User: The target is the bacterial endoribonuclease HigB: MEVRLSDMELRFKSKGLKCLYDGEPGGVPSEMVGKLKKLLFALENAETLEQLRKFPGWKLHPLKGGSKDWWSLTVTGNWRLVFRYHEGTNTATGLDLIDYH
The starting nanobody, numbered sequentially along its chain, is: QVQLVESGGGLVQAGGSLRLSCAASGFTVSTRAIAWFRRAPGKEREFVAAIFDSGDTTYYTDSVKGRFTISRDHAKNTVSLQMNSLRPEDTAVYYCARISMLVPPYDPSITKYWGQGTRVTVSA

Here is the predicted structure of the unmutated complex.
């Protein structure tokens, strides 16, 4: 039995989030930059998605619907960081910033 | 398991060139920022160069600009540092590391994946 030691791989739908991940914040709202950096940093260092539940203000939860592999984290207000999680490879894909109005 | 292994160090005369290589396993080099650091005798580790996926954007510390070039080879999953016009003050152990652009500054105290280092000696 192999123990999983790899950190989470992140793949982006939002080009603004991808640019932020690479150190260029201008593609996301400036008031969200600090929170998004914290969320992305926690994600990229997570060995399992469940490790993010220790941050209750981020409200990690699955998105409603037939698919159980989409997840949400609270950014601010109605804005959410959403992504599909692939447990077998510890990978978050389709990372996007969504306004739930 | 994330691993980084450096190679290519050695002894070279001032004005010469060396090419360092960093072989990555356990992750794809195109998905994370990779940086080179160096530690000269009696000094703390200092940042040298970084490369990340956003269009292969590169950053260099001022003392190496125009002399060093960082690059990636996606097929080999490696990052290289071409060092030209070497000077004795470039003498150091060179480390590659997986870094995050999400934390300021590039902070070695929170960087958890380092190679073991490769020694570069530049003689006068």
């Amino acid at each position: 039995m192999e123990v999983r030691l790899s950190d989470m791989e992140l793949r982006f739908k939002s080009k603004g989030l991808k640019c932020l991940y690479d150190g260029e914040p201008g593609g996301v709202p400036s008031e969200m930059v600090g929170k998004l950096k914290k969320l992305l940093f926690a994600l990229e260092n997570a060995e399992t998605l469940e490790q993010l539940r220790k941050f209750p203000g981020w409200k990690l939860h699955p998105l409603k619907g037939g698919s159980k592999d989409w997840w949400s984290l609270t950014v601010t207000g109605n804005w959410r960081l959403v992504f599909r999680y692939h447990e077998g490879t510890n990978t978050a894909t389709g990372l996007d910033l969504i306004d739930y109005h | 398991q994330v691993q980084l292994v450096e190679s290519g160090g050695g002894l070279v005369q001032a004005g010469g060139s060396l090419r360092l290589s960093c072989a990555a396993s356990g992750f794809t080099v195109s998905t994370r920022a990779i940086a080179w650091f160096r530690r000269a005798p009696g000094k703390e580790r200092e940042f040298v160069a970084a490369i990340f996926d956003s269009g292969d954007t590169t950053y260099y510390t001022d003392s190496v600009k125009g002399r060093f070039t960082i690059s990636r080879d996606h097929a080999k999953n490696t990052v290289s540092l071409q060092m030209n016009s070497l000077r004795p003050e470039d003498t150091a152990v060179y480390y590659c590391a997986r870094i995050s652009m999400l934390v300021p500054p590039y902070d070695p105290s929170i960087t958890k994946y380092w190679g073991q280092g490769t020694r570069v000696t530049v003689s006068a």

Expert: All structures and outcomes here are computed predictions, not laboratory measurements.

User: What does R98N do in the binder's CDR3?

Expert: Arg98 forms a salt bridge with Asp7 in a target loop. The substitution is predicted to destabilize the complex, and the variant has no reliable pose. Asparagine is shorter and uncharged, so it probably cannot replace that ion pair.

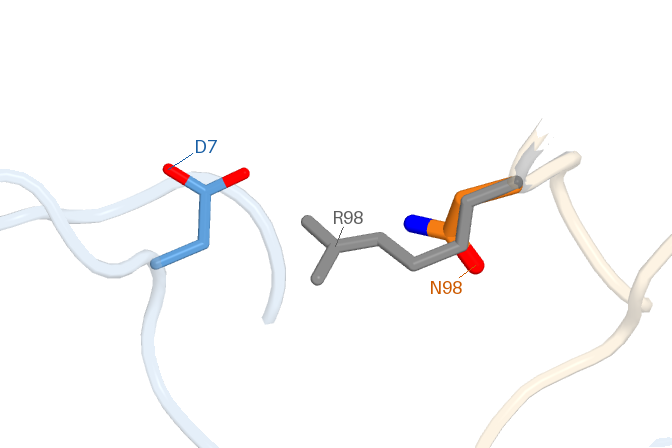
R98N overlaid on the earlier pose near target Asp7, with the old side chain gray, the new one orange and target residues blue. Each close-up shows one of several predicted models, with close polar atoms joined by dashes; the text counts only contacts that most of the models share.

User: And R98S, at the same salt bridge?

Expert: Predicted affinity is lower, again without a dependable pose. Both results suggest that a small polar group cannot stand in for arginine's charge and reach. The starting design remains the template, the best so far.

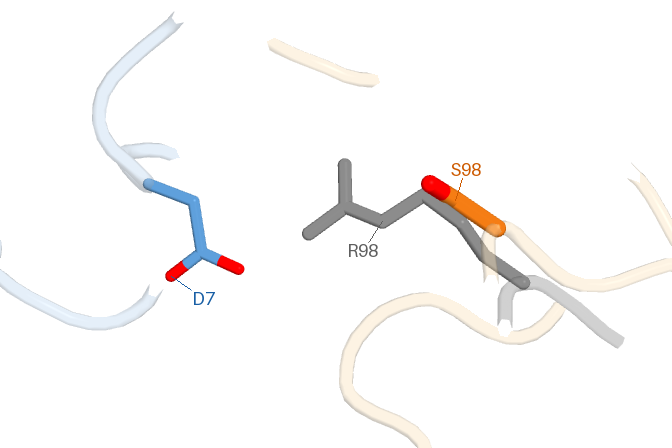
R98S beside target Asp7.

User: What about I34L/D53N/M101L?

Expert: Ile34 in CDR1 has no consistent target contact, Asp53 in CDR2 packs and forms a salt bridge with target Lys18, and Met101 in CDR3 rests on target Asp22 and Gly23. The modelled interaction gets much stronger, making this the new template.

Leu34 still has no consistent partner, and Leu101 lies against target Asp22. Asn53 contacts target Tyr21 and hydrogen-bonds to its backbone and to Asp22. Elsewhere, binder Gly26, Thr28 and Arg32 gain links to target Ser6, Glu9 and Asp7, respectively, while binder Arg32 and Tyr59 lose hydrogen bonds to target Tyr21 and Glu24. Removing a negative charge near Asp22 may help, but this round cannot separate the three substitutions.

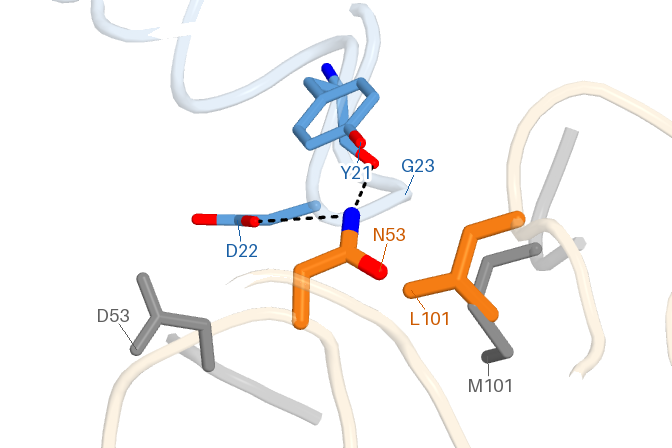
D53N and M101L near target Tyr21, Asp22 and Gly23, with the old binder overlaid on the new pose.

User: How does L102D fare?

Expert: Leu102 in CDR3 nestles among Tyr21, Lys37, Leu40 and Phe41 on the target's helices. The substitution is predicted to be strongly deleterious, and the binder cannot be placed with confidence. Burying a carboxylate in this largely nonpolar patch is probably costly, even with Lys37 nearby.

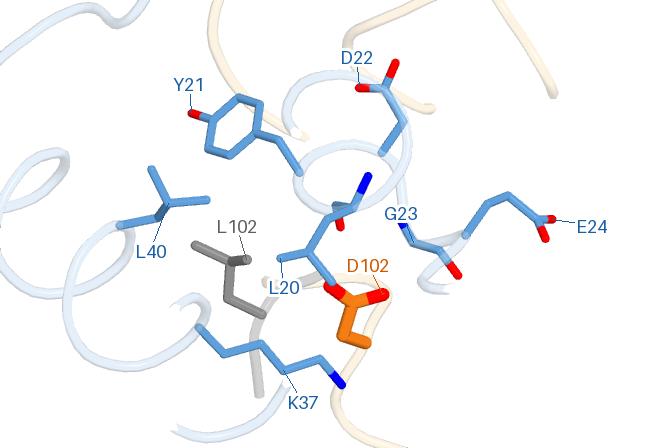
L102D overlaid on the earlier pose, near target Tyr21, Lys37 and Leu40.

User: What happens with G26S/T28S/R98K?

Expert: In CDR1, Gly26 shares a backbone hydrogen bond with target Ser6, and Thr28 hydrogen-bonds to target Glu9. Arg98 pairs with target Asp7. By the model, this variant is far less likely to bind, and its pose is uncertain. Lysine keeps the charge but lacks arginine's forked hydrogen-bonding group, while serine allows fewer backbone shapes than glycine. Any of the three substitutions could be responsible.

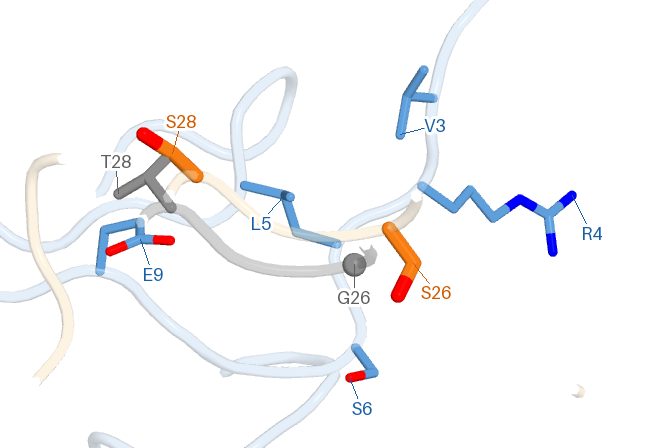
G26S and T28S near target Leu5, Ser6 and Glu9.

User: And L101H?

Expert: Leu101 lies against target Asp22. Predicted affinity is much lower with histidine, and no clear pose emerges. Methionine and leucine both fit here, so the site may prefer an aliphatic chain to a rigid polar ring.

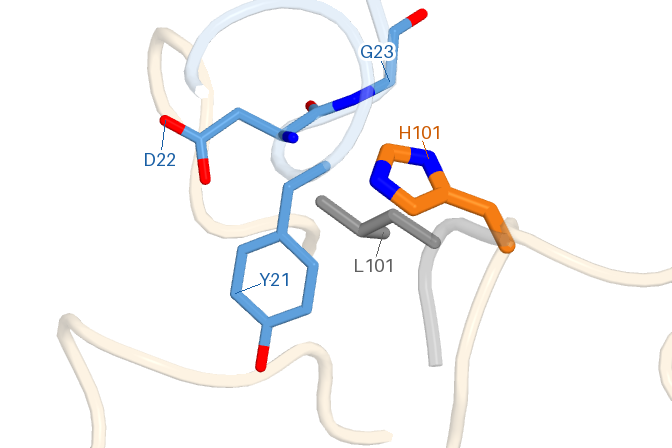
L101H beside target Tyr21, Asp22 and Gly23.

User: What does G26L/N53H/S100T do?

Expert: Gly26 bonds to the backbone of target Ser6, and Asn53 engages target Tyr21 and Asp22. Ser100 in CDR3 touches target Phe41 and hydrogen-bonds to Glu44. Together the substitutions are predicted to destabilize the complex greatly, leaving no trustworthy pose. Each adds bulk at a contact, so crowding is plausible, though its location is unresolved.

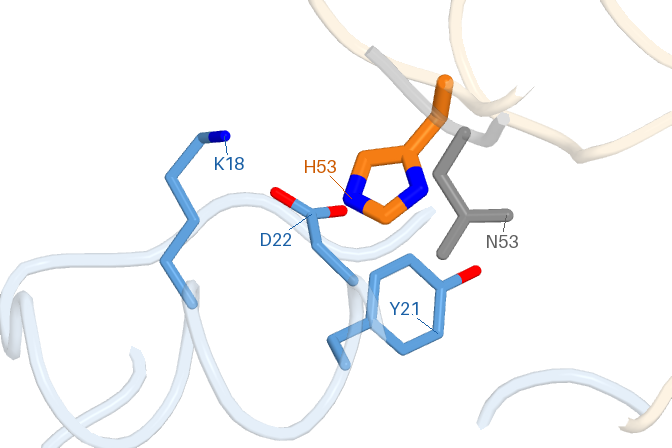
N53H overlaid on the earlier pose, near target Lys18, Tyr21 and Asp22.

User: What about S100F alone?

Expert: Ser100 sits against target Phe41 and bonds to Glu44. With phenylalanine, the modelled interaction gets much weaker and the binder has no settled placement. The hydroxyl is gone, and there is probably too little room for a ring.

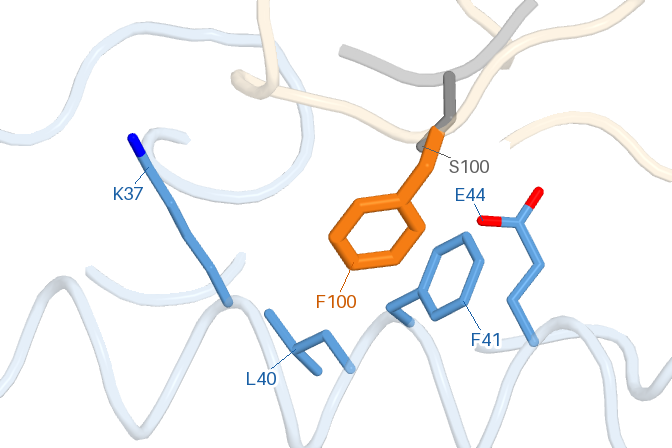
S100F near target Lys37, Leu40, Phe41 and Glu44.

User: How does V103G compare with the template?

Expert: Val103 in CDR3 also leans on target Phe41. Glycine is predicted to be highly deleterious and makes no lasting target contact. The likely cost is lost hydrophobic packing, perhaps along with a floppier loop.

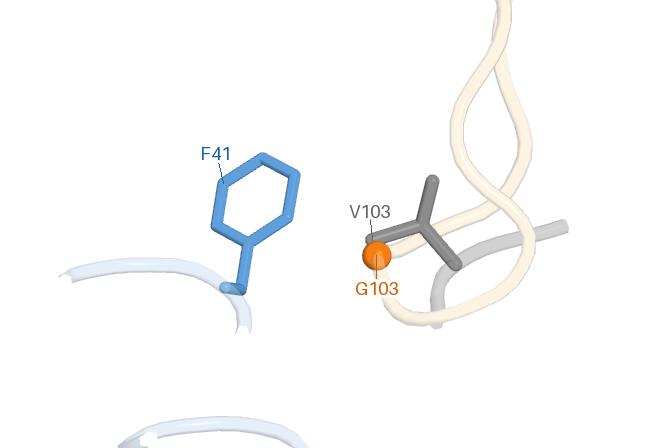
V103G beside target Phe41.

User: And S54I, in CDR2?

Expert: In the template, Ser54 hydrogen-bonds to target Lys18 and Asp22. Predicted affinity is far lower after the substitution. Ile54 packs against both residues but bonds to neither, which suggests that these charged side chains need a polar partner more than a nonpolar cover.

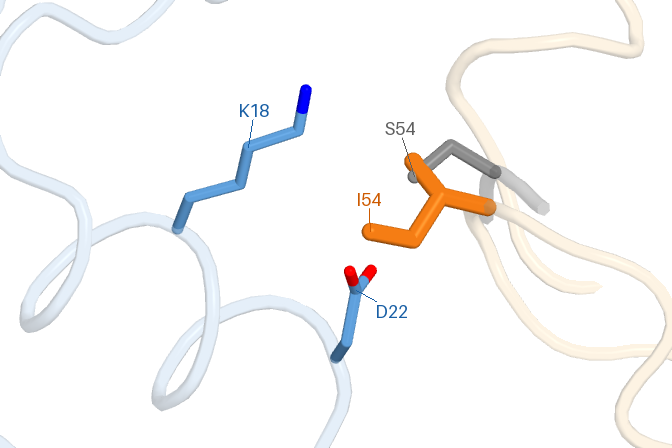
S54I beside target Lys18 and Asp22.

User: What comes of G26D/T28D/V103Y?

Expert: Gly26 and Thr28 hydrogen-bond to target Ser6 and Glu9, and Val103 contacts target Phe41. The modelled interaction gets far weaker, and the binder shifts position.

Asp26 forms a salt bridge with target Arg4, Asp28 has no regular partner, and Tyr103 lies against target Lys37 and Phe41. Binder Leu102 and Tyr113 gain contacts, but Thr31 and Arg32 lose packing against target Glu9 and Glu44, and Asn53 loses its bond to the backbone of target Tyr21. The new contacts apparently do not compensate. Repulsion between Asp28 and target Glu9 may contribute, though it is not tested alone.

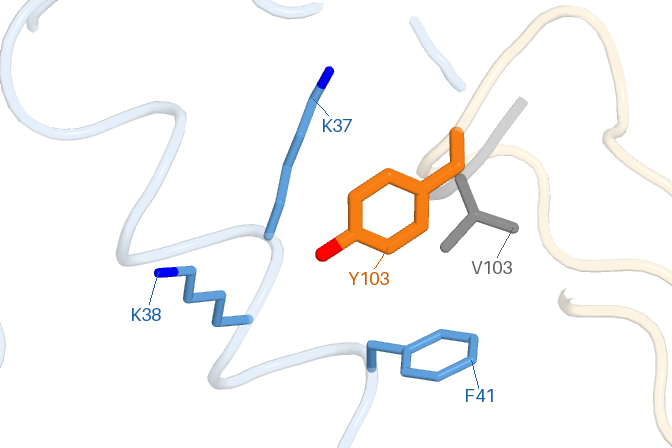
V103Y near target Lys37, Lys38 and Phe41.

User: What does N53S do?

Expert: Asn53 rests on target Tyr21 and hydrogen-bonds to its backbone and to Asp22. Serine is predicted to stabilize the complex, and this variant becomes the template. Ser53 keeps only the bond to Asp22, so the contacts do not explain the gain. A smaller polar residue may simply fit with less strain.

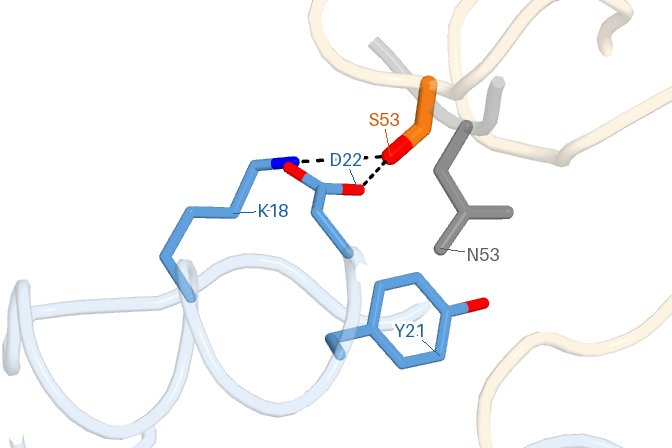
N53S near target Lys18, Tyr21 and Asp22.

User: How about G26L/S100V/L102Q?

Expert: Gly26 bonds to target Ser6, Ser100 meets target Phe41 and Glu44, and Leu102 fills the nonpolar patch around target Leu40. The model makes this variant much less likely to bind and gives no reliable pose. Valine removes a hydroxyl and glutamine brings an amide to a greasy surface. Either could hurt, as could replacing the glycine.

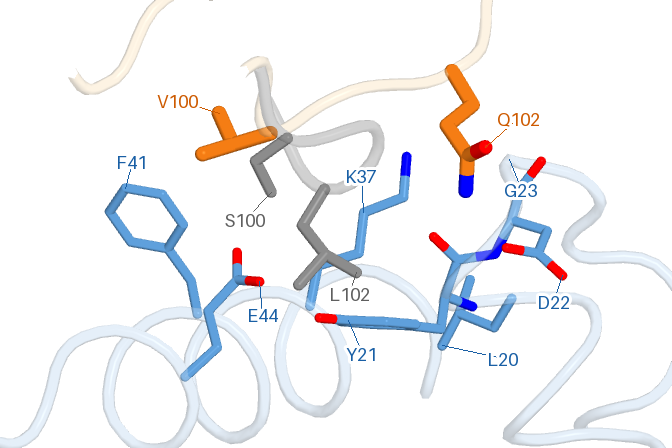
L102Q and S100V overlaid on the earlier pose, near target Tyr21, Lys37, Phe41 and Glu44.

User: And R32Y/L102D/P104G?

Expert: Arg32 in CDR1 forms salt bridges with target Asp7 and Glu44 and hydrogen-bonds to the backbones of Met8 and Glu44. Leu102 occupies the nonpolar patch, while Pro104 has no consistent target contact. The combination is predicted to be severely deleterious, and its pose is unresolved. L102D alone may be enough, judging by its earlier round, so this says little about the other two.

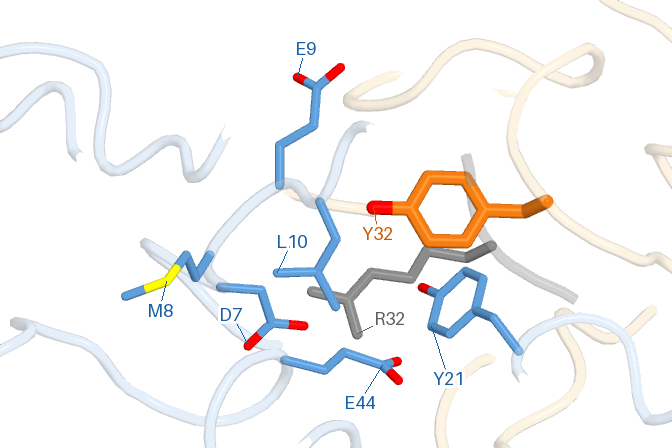
R32Y near target Asp7, Met8, Tyr21 and Glu44.

User: What happens with T28N?

Expert: Thr28 hydrogen-bonds to Glu9 on a target strand. Predicted affinity is higher with asparagine, which is carried into the template. Asn28 keeps that bond, and binder Ser53 now packs against target Tyr21. The amide may reach Glu9 with better geometry, letting the binder settle more closely.

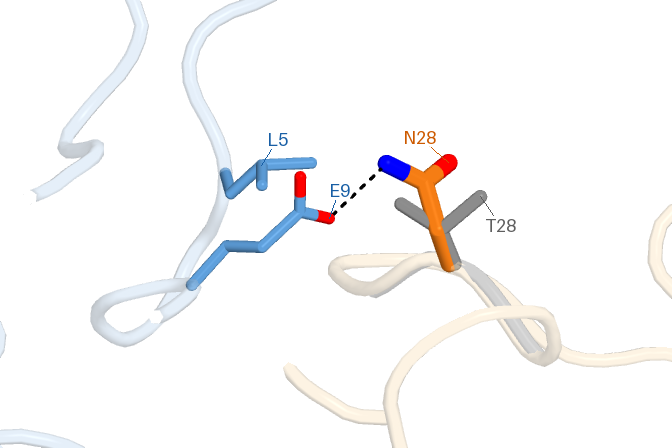
T28N beside target Leu5 and Glu9.

User: What does R32Y do by itself?

Expert: Arg32 ties target Asp7 and Met8 to Glu44 on a target helix. Tyrosine is predicted to destabilize the complex sharply, and no dependable pose remains. This round isolates the substitution, and suggests that a neutral ring with one hydroxyl cannot replace arginine's charge and hydrogen-bond donors.

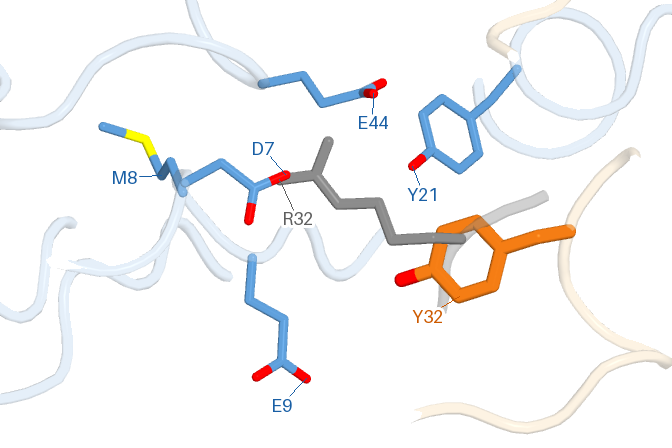
R32Y among target Asp7, Met8, Glu9, Tyr21 and Glu44.

User: And T31S, next to it?

Expert: Thr31 packs against target Glu9 and hydrogen-bonds to it. The substitution is predicted to be about neutral, so the template keeps threonine. Ser31 preserves both interactions and adds a bond from its backbone to target Tyr21, while binder Ser53 loses its packing there. The shared hydroxyl seems to matter more than threonine's methyl group.

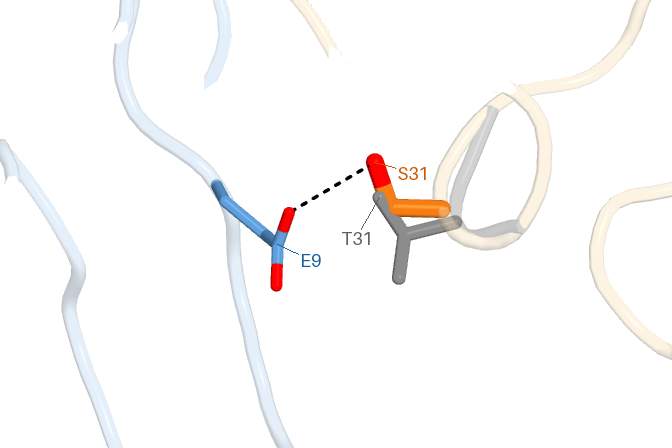
T31S beside target Glu9.

User: How does N28Y fare?

Expert: Asn28 hydrogen-bonds to target Glu9. The modelled interaction gets weaker with tyrosine, which rests on target Leu5 instead. Binder Thr31 also loses its bond to Glu9, and Ser53 its packing on target Tyr21. The ring probably disturbs the polar contacts that a compact threonine or asparagine can support.

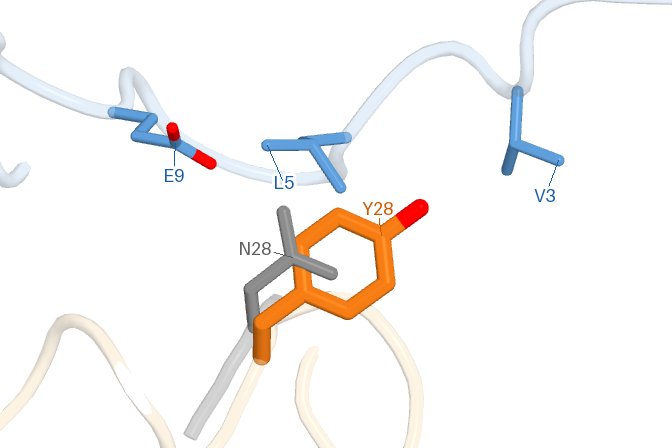
N28Y near target Val3, Leu5 and Glu9.

User: What about Y113R?

Expert: Tyr113 in CDR3 only grazes target Asp7 in the template. Predicted affinity is much lower with arginine. Arg113 finds no stable partner, and binder Arg32 loses its salt bridge to Asp7. Thr31's bond to target Glu9 and Ser53's packing on target Tyr21 also disappear. Tyrosine may help position the binding loops, or an extra positive charge may disturb the arginines already at Asp7.

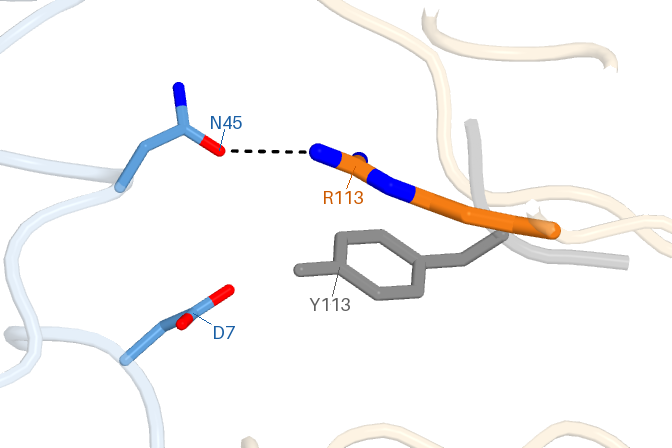
Y113R near target Asp7 and Asn45.

User: Which design is best overall, and what does this target want from a binder?

Expert: The best carries T28N/I34L/D53S/M101L, with a confidently modelled interface and far higher predicted affinity than the start.

Its sequence is: QVQLVESGGGLVQAGGSLRLSCAASGFNVSTRALAWFRRAPGKEREFVAAIFSSGDTTYYTDSVKGRFTISRDHAKNTVSLQMNSLRPEDTAVYYCARISLLVPPYDPSITKYWGQGTRVTVSA

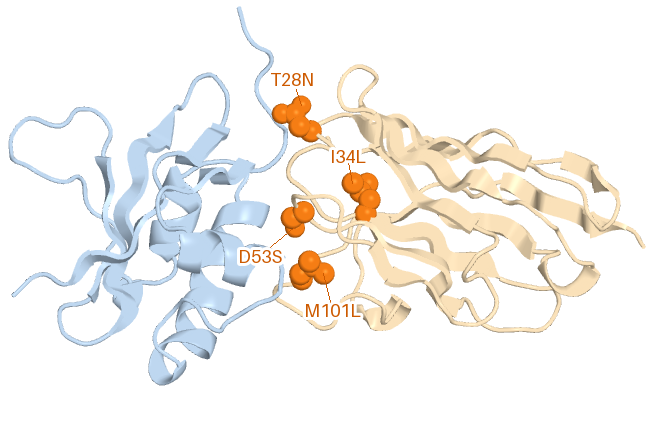
The whole final complex, with the target pale blue, the binder pale orange and side chains that differ from the start as orange spheres.

The predictions favor arginines at binder positions 32 and 98, both pairing with target Asp7 and the first also with Glu44. They favor aliphatic side chains in CDR3: Leu101 against target Asp22 and Gly23, Leu102 among Tyr21, Lys37, Leu40 and Phe41, and Val103 on Phe41.

Around these, the preference is for compact, neutral hydrogen-bonding residues: Asn28 and threonine or serine at 31 for target Glu9, Ser53 and Ser54 for target Asp22, and Ser100 for target Glu44. Binder Tyr113 is worth keeping despite its slight contact. So is Gly26, with its backbone bond to target Ser6, although it is only ever replaced alongside other residues.

The predictions argue against bulky side chains at binder positions 28, 54 and 100, histidine at 101, a negative charge at 102, removing the side chain at 103, and giving up either arginine.